The target was catechol 2,3-dioxygenase, a bacterial enzyme that opens the aromatic ring of catechol. Its site for the binder consisted mostly of loops around a short helical segment, with hydrophobic side chains flanked by polar and charged ones.

Target sequence: MDLKLHHVNYSTKNVKALSDFYKSLFNLTPAHAGAHTQIVSQGYDGQVEFLTDGTTEFHIAPQDLGVAFRTKQSLNPLDRGHIAFRTDDIEAFKTMLNEKGIQFADYGVWAVGGWYQIFLQDPDGTIIEVHQVDYKEAG

The starting design was a minibinder of 94 residues: SQEREIYEDFLEILESILPYLEKENQPEDVREAFRERVKDTKSLVDKGEMTRELFEEVAEEVEEVLEGYPELKWVRQNFRNLVNNLRRDLDYLQ

Here is the predicted structure of the unmutated complex.
């Protein structure tokens, strides 16, 4: 299974102010429009700004202190944000976590169309997303 | 103030838990404890009377209520993470 850093999520009370800050100082531009279709009916309806430096994406998202409660999850990825890795095999990654006894929050195809998302914490409590795109259920 | 904003977030966390507990038919004693904590916390925050000591007391009481119900472990874990972030914010102000 392949793993690569894909994006940083910044969860914020003021998306415009934070987005303008990063665009102004770091020359970030919108990730190509329509590349990420948000699913707004599964517990999170915040409108995310998807930015890029050409290599890495930066997701400026409205903070949502209640989203994990609404989705019955133990980890909230939209409190302070998270770092995210992309894999080609989320099921193998979940199997590895289970074999290592590492707990994770299994969100499934949740906030972004076609993305199977899980979240875990590192030893310092940083929230980490791991996702697979174009996810199709086996069968 | 920044401190007041932190306590407003704490109130929002409590307000986010209660409607879910009611929707999912959680135990009445859990729901009633949260209703009382939301009411008390809102009064203190609205009056500008919330303090670090009172914040910690309320947070501890909420966690004790949740501790008695293994089926609410995911709620308790989420609550602890959110509150710990607020503790870090409060520590930074000192």
């Amino acid at each position: 299974m392949d793993l690569k850093l894909h994006h940083v999520n910044y969860s914020t009370k003021n998306v415009k102010a934070l987005s303008d800050f990063y665009k102004s100082l770091f020359n970030l531009t919108p990730a190509h429009a329509g590349a990420h279709t948000q699913i707004v009916s599964q517990g999170y309806d915040g409108q995310v700004e998807f930015l890029t430096d050409g290599t890495t994406e930066f997701h400026i998202a409205p903070q949502d202190l209640g989203v994990a409660f609404r989705t019955k999850q133990s980890l909230n990825p939209l409190d302070r944000g998270h770092i995210a890795f992309r894999t080609d095999d989320i099921e193998a990654f979940k199997t590895m976590l289970n074999e290592k006894g590492i707990q994770f929050a299994d969100y499934g195809v949740w906030a972004v169309g076609g993305w199977y998302q899980i979240f875990l914490q590192d030893p310092d409590g940083t929230i980490i997303e791991v996702h697979q795109v174009d996810y199709k259920e086996a069968g | 103030s920044q401190e007041r904003e932190i306590y407003e977030d704490f109130l929002e966390i409590l307000e986010s838990i209660l409607p879910y507990l009611e929707k999912e038919n959680q135990p009445e004693d859990v729901r009633e404890a949260f209703r009382e904590r939301v009411k008390d916390t809102k009064s203190l925050v609205d009056k500008g009377e919330m303090t670090r000591e009172l914040f910690e007391e309320v947070a501890e009481e909420v966690e004790e209520v949740l501790e008695g119900y293994p089926e609410l472990k995911w709620v308790r874990q989420n609550f602890r993470n959110l509150v710990n972030n607020l503790r870090r914010d409060l520590d930074y102000l000192q």

Helices 1 and 4 of the binder gathered around the target's Phe69. Helix 1 also reached Lys13, Leu65 and Lys72 of the target, while helix 4 followed the target's loop from Lys72 to Arg80. All structures and binding changes described here were predicted by computation, not observed in experiments. Each step made one or more substitutions in the template, meaning the best design up to that point.

The first step was W74E, and the variant's complex with the target was predicted to be about as tight as the template's. On binder helix 4, Trp74 had rested against the target's Phe69, Lys72, Gln73 and Ser74, of which glutamate kept only Gln73 and Ser74. New packing of binder Asn78 on target Ala68, and of binder Phe79 on target Phe69, may have compensated. The template stayed unchanged.

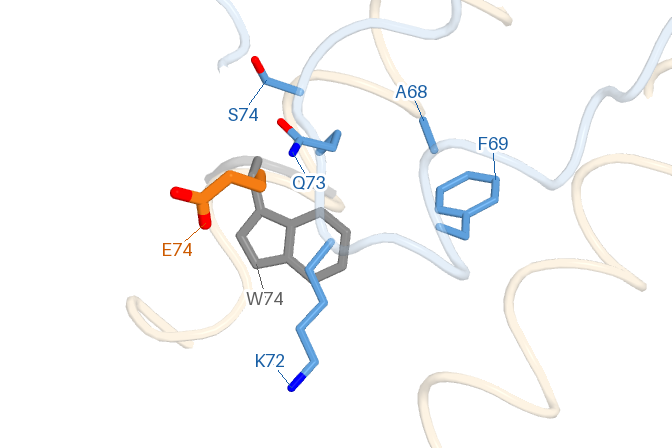
W74E near target Ala68, Phe69, Lys72, Gln73 and Ser74, with the old side chain gray, the new one orange and target residues blue. Here and below, any dashes link polar atoms that lie close in one sampled model; the text goes by what most predictions agree on, which may be fewer bonds.

The binder bearing L82Q outperformed the template in predicted binding. Leu82, on helix 4, had lain against the target's Phe69, Asn76 and Asp79. Glutamine gave up Phe69 but formed hydrogen bonds to Asn76 and the Leu65 backbone, while binder Asn78 gained one to the backbone of target Asn76. An amide of this reach apparently suited the partly polar surroundings, and the variant became the template.

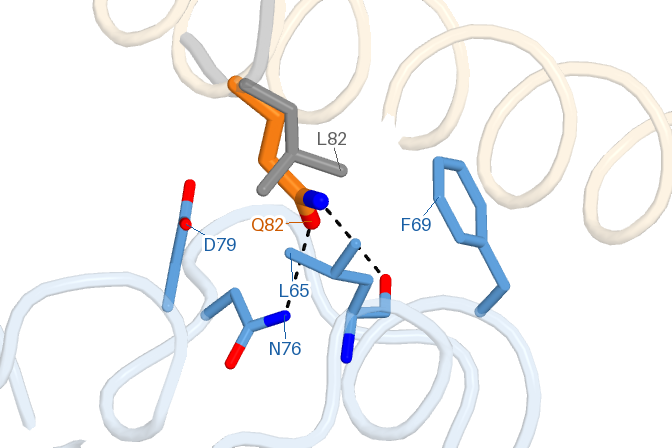
L82Q among the target's Leu65, Phe69, Asn76 and Asp79.

Given N85D, the variant was expected to fall far short of the template in binding. Asn85 on helix 4 had hydrogen-bonded to the target's Asp79. Aspartate has nearly the same shape but placed a negative charge beside that carboxylate, and the repulsion probably outweighed a new backbone hydrogen bond with target Arg80.

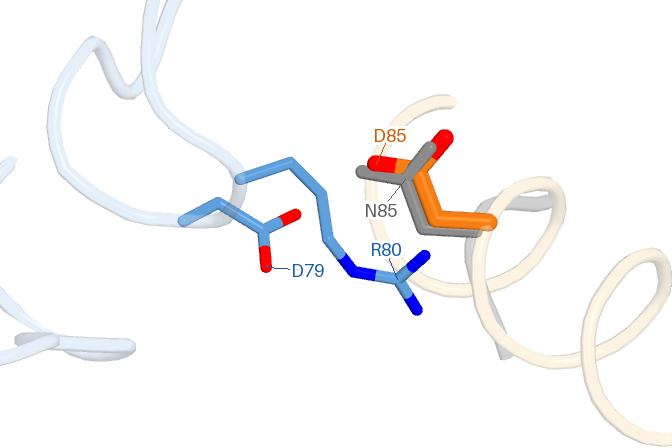
N85D beside the target's Asp79 and Arg80.

With L86A engineered into the binder, the target was predicted to find it a looser partner. Both leucine and alanine at this helix 4 position only grazed target Arg80, so the contacts did not explain the loss. Leucine was retained.

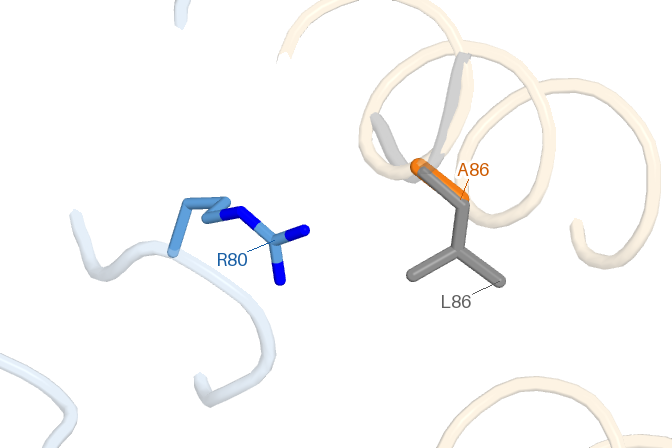
L86A and the target's Arg80.

The variant with Y20F and N78A, set against the template, was computed to be a stronger binder. On helix 1, Tyr20 had packed against target Phe69 and hydrogen-bonded to its backbone; phenylalanine, lacking the hydroxyl, lay against target Lys72 instead. On helix 4, Ala78 kept the packing with the target's Phe69 and Ser74, and a bond between its backbone and that of Ser74 replaced the hydrogen bond to Asn76. Binder Gln82 lost its contact with target Asp79. Neither substitution could be credited alone, and both entered the template.

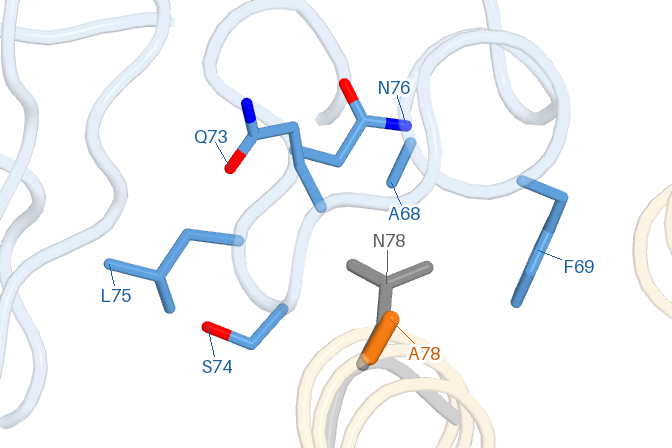
N78A with the target's Ala68, Phe69 and Gln73 through Asn76.

The complex formed by the N85R variant was modelled as less tight than the template's. Arginine replaced the hydrogen bond to target Asp79 with a salt bridge, but also brought positive charge close to target Arg80. Contacts shifted elsewhere too, and binder Ala78 lost its backbone bond. With opposite charges adjacent on the target, either charge at position 85 seemed to meet a repelling neighbour.

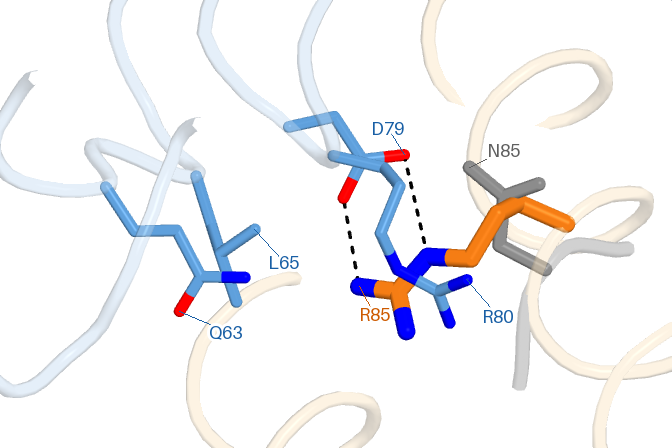
N85R near the target's Gln63, Leu65, Asp79 and Arg80.

The binder bearing I17L underperformed the template in the predictions. Both isomers touched target Phe69 from helix 1. Binder Ser16 gained contact with that ring, while binder Glu24 stopped packing against target Lys72, suggesting that altered branching had shifted the helix's fit.

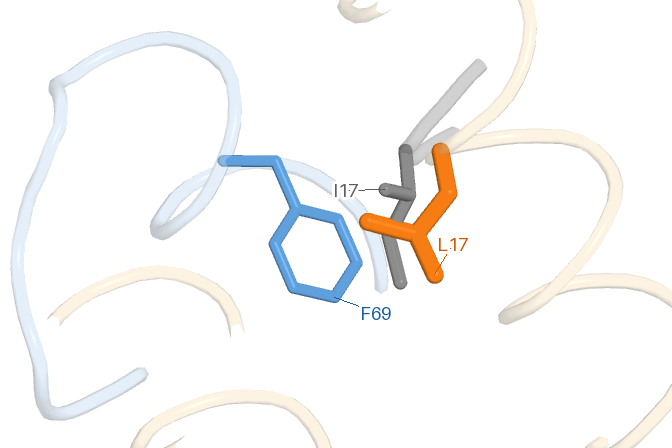
I17L beside the target's Phe69.

Given E24Y and Q77P, the variant was expected to bind less well than the template. Tyr24 on helix 1 scarcely reached target Lys72, with which glutamate had formed a salt bridge. Pro77 still touched target Ser74, but proline tends to distort helices, and the neighbouring Ala78 lost its backbone bond to that serine. Either substitution could have been responsible.

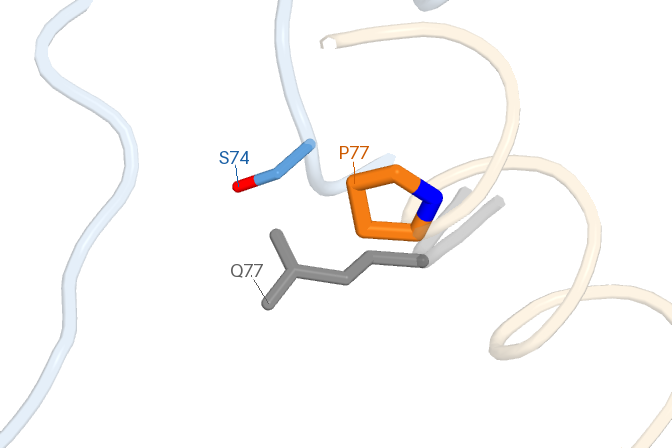
Q77P beside the target's Ser74.

With I13V and N81D introduced, the target was predicted to find the binder an essentially unchanged partner. Valine preserved the hydrophobic contact that Ile13 on helix 1 had made with the target's Leu65 and Phe69. On helix 4, Asp81 hydrogen-bonded to target Gln121, which asparagine had only brushed. Neither substitution was carried forward.

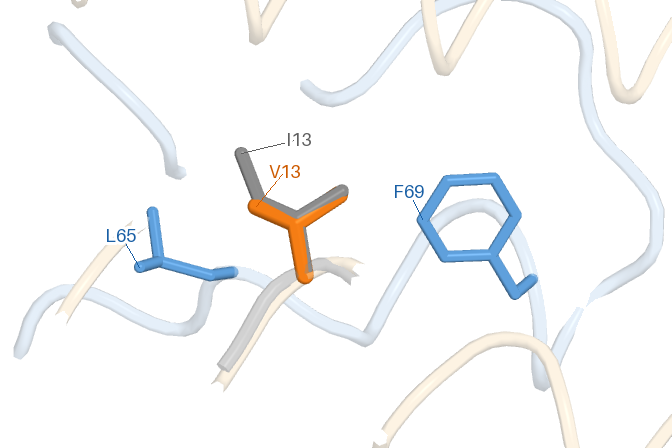
I13V with the target's Leu65 and Phe69.

The I13N variant, compared with the template, was a weaker binder in the calculations. Asparagine hardly touched the target's Leu65 and Phe69, and binder Gln82 lost its packing against target Asn76. A polar amide was presumably a poor cover for the hydrophobic patch that isoleucine and valine had both reached.

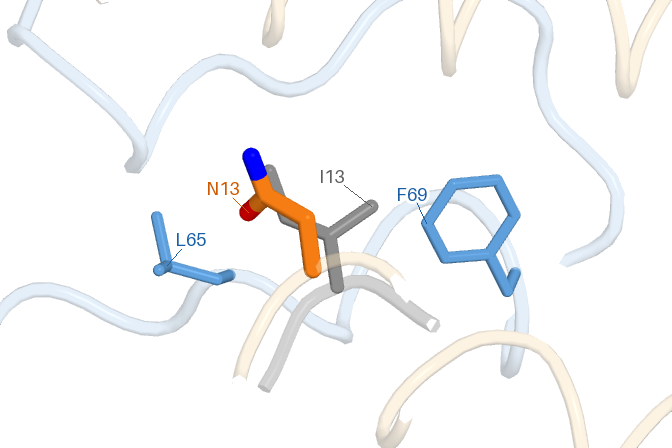
I13N with the target's Leu65 and Phe69.

The complex of the Q82Y variant was predicted to be far less tight than the template's. Tyrosine kept the hydrogen bonds to target Asn76 and the Leu65 backbone, and added packing with Leu65, Ala68, Phe69 and Asp79. However, binder Ile13 lost contact with Phe69, and binder Trp74 and Ala78 each gave up an interaction with target Ser74. The bulky ring may have gained its contacts at the expense of the wider fit.

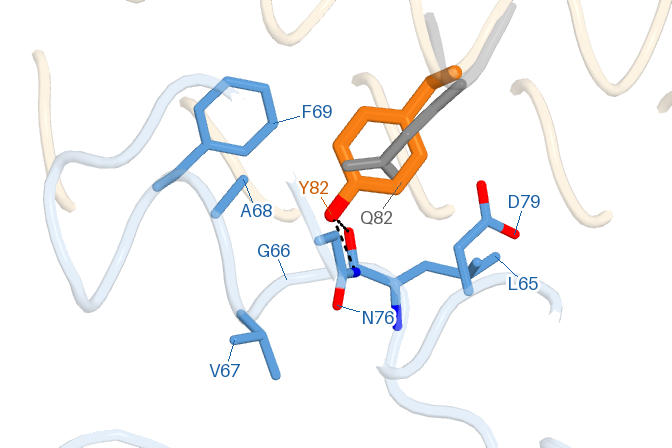
Q82Y among the target's Leu65 through Phe69, Asn76 and Asp79.

The binder bearing D89Y underperformed the template by a large computed margin. Asp89 on helix 4 had formed a salt bridge with target Arg80, against which tyrosine merely rested. Binder Asp9 now paired with Arg80, while binder Phe20 and Glu24 lost their packing on target Lys72. The original charge pair seemed to help position the whole binder.

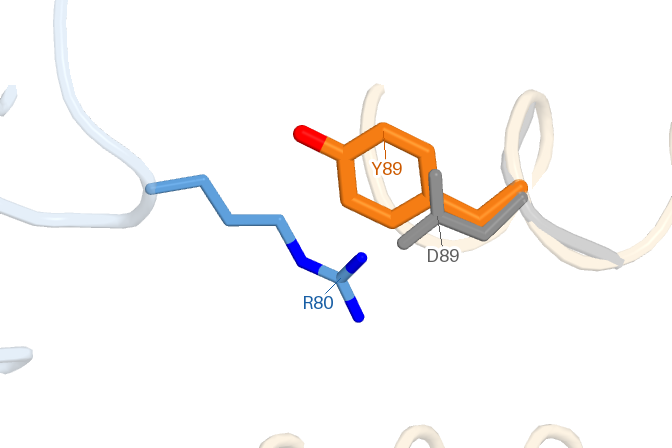
D89Y beside target Arg80, with the old binder superimposed on the new pose.

Given Q82R and L86A, the variant was expected to fall short of the template in binding. Arginine exchanged glutamine's hydrogen bonds for packing with the target's Leu65 and Asp79 and a salt bridge to the latter, while Ala86 made no lasting contact. Since L86A had been unfavorable alone, this step did not establish arginine's share of the loss.

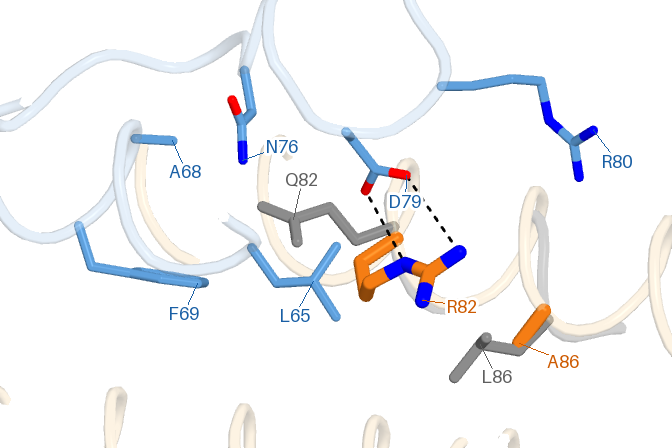
Q82R and L86A with the target's Leu65, Ala68, Phe69, Asn76, Asp79 and Arg80.

With Q82N built in, the binder was predicted to be a much looser partner for the target. Asparagine, one methylene shorter than glutamine, kept the hydrogen bond to the backbone of target Leu65 but no longer bonded to or touched target Asn76. The amide apparently needed the longer side chain to span both.

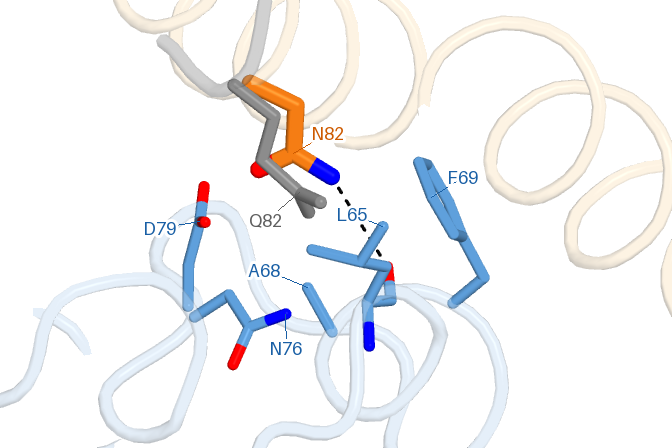
Q82N among the target's Leu65, Ala68, Phe69, Asn76 and Asp79.

The variant with D29E and Q82L, set against the template, was modelled as a roughly equivalent binder. Position 29, on helix 2, had no stable target contact before or after. Leu82 traded the hydrogen bonds for its original packing with the target's Phe69, Asn76 and Asp79. Glutamine's earlier advantage may have depended on the surrounding sequence, or D29E may have offset its loss; the contacts did not settle this. The template was kept.

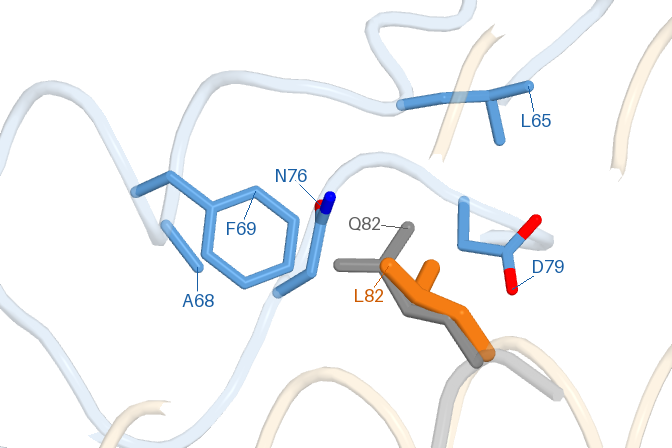
Q82L among the target's Leu65, Ala68, Phe69, Asn76 and Asp79.

The complex of the variant carrying D9F and E24Y was computed to be far looser than the template's. Phe9 lay against the target's Gln63 and Leu65 but forfeited the salt bridge to Lys13, and Tyr24 lost hold of target Lys72. Although binder Glu12 took over the pairing with Lys13, removing acidic residues from both ends of the helix 1 contact was probably costly.

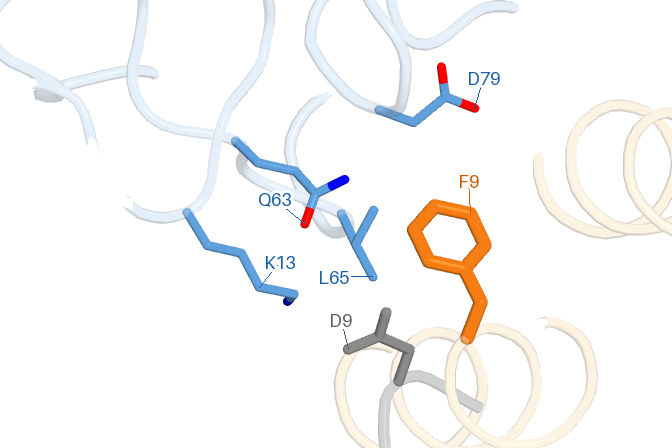
D9F near the target's Lys13, Gln63, Leu65 and Asp79.

The binder bearing I13A and N85T greatly underperformed the template in predicted binding. Alanine scarcely reached the target's Leu65 and Phe69, while threonine stayed against target Arg80 without the hydrogen bond to Asp79. Both contacting helices thus lost an interaction, and the effects could not be separated.

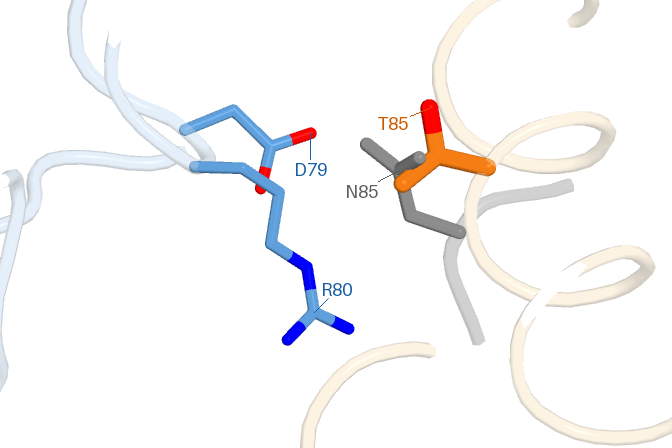
N85T beside the target's Asp79 and Arg80.

Given Q82R alone, the variant was expected to bind far less well than the template. It could not be placed on the target with confidence, so what replaced glutamine's hydrogen bonds was unknown. That uncertainty also argued for caution about the salt bridge modelled when L86A was present.

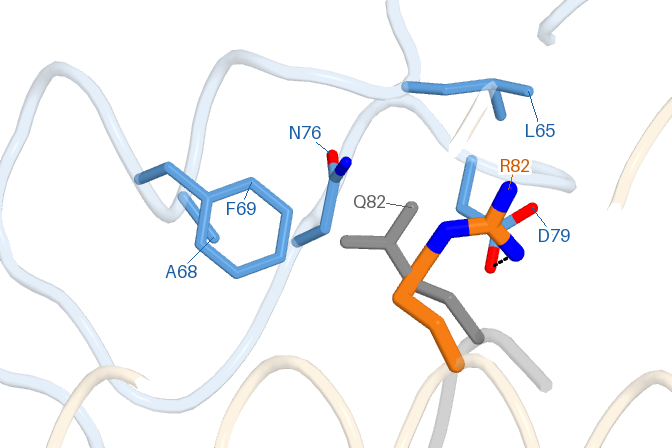
Q82R with the target's Leu65, Ala68, Phe69, Asn76 and Asp79.

With F20V engineered in, the target was predicted to find the binder much the same partner. Valine touched target Phe69 in place of Lys72, and binder Trp74 and Phe79 gained interactions with Phe69 as some packing elsewhere lapsed. An aromatic ring at position 20 appeared dispensable, though the template kept phenylalanine.

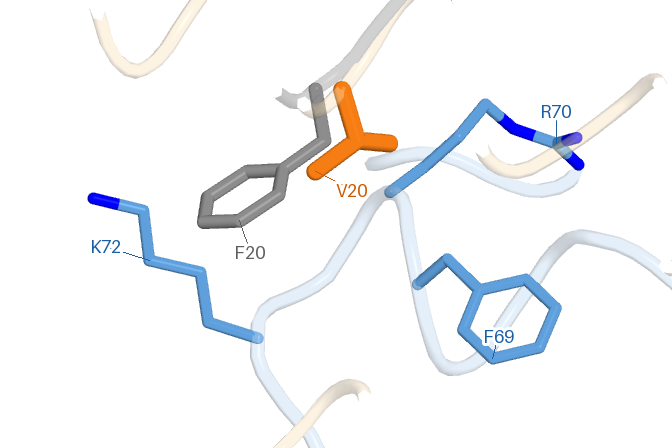
F20V near the target's Phe69, Arg70 and Lys72.

The best design overall carried Y20F, N78A and L82Q. It was predicted to bind more tightly than the starting design, and its interface was modelled with confidence.

Final sequence: SQEREIYEDFLEILESILPFLEKENQPEDVREAFRERVKDTKSLVDKGEMTRELFEEVAEEVEEVLEGYPELKWVRQAFRNQVNNLRRDLDYLQ

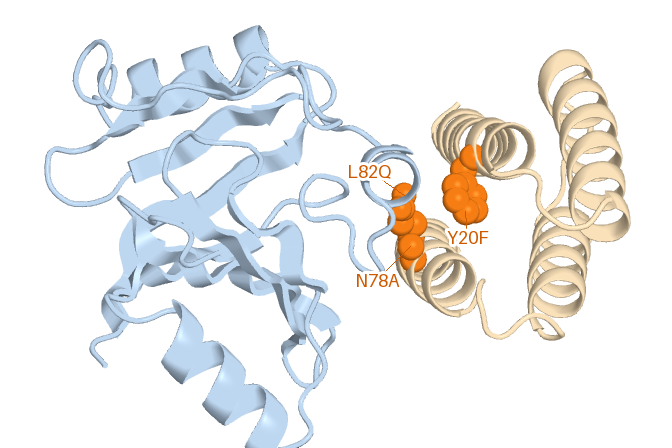
The final complex, with the target pale blue, the binder pale orange and the side chains from Y20F, N78A and L82Q as orange spheres.

The predictions favored a hydrophobic centre, with binder Ile13, Ile17, Trp74, Val75 and Ala78 around the target's Phe69. Position 13 appeared to need a nonpolar side chain large enough to cover target Leu65 as well, and position 17 preferred isoleucine to leucine. Phe20 and Ala78 were favored as a pair, although positions 20 and 74 each tolerated a quite different residue.

Around that centre, the predictions favored acidic residues at binder positions 9, 24 and 89, facing the target's Lys13, Lys72 and Arg80, and a neutral asparagine at 85, bonded to target Asp79. Position 82 was best supported as glutamine, spanning the target's Leu65 backbone and Asn76, with leucine a possible alternative. They disfavored aromatic replacements for those acidic residues, either charge at 85, alanine at 86, and tyrosine, asparagine or arginine at 82. Proline within helix 4 was also suspect, though it was never tested alone.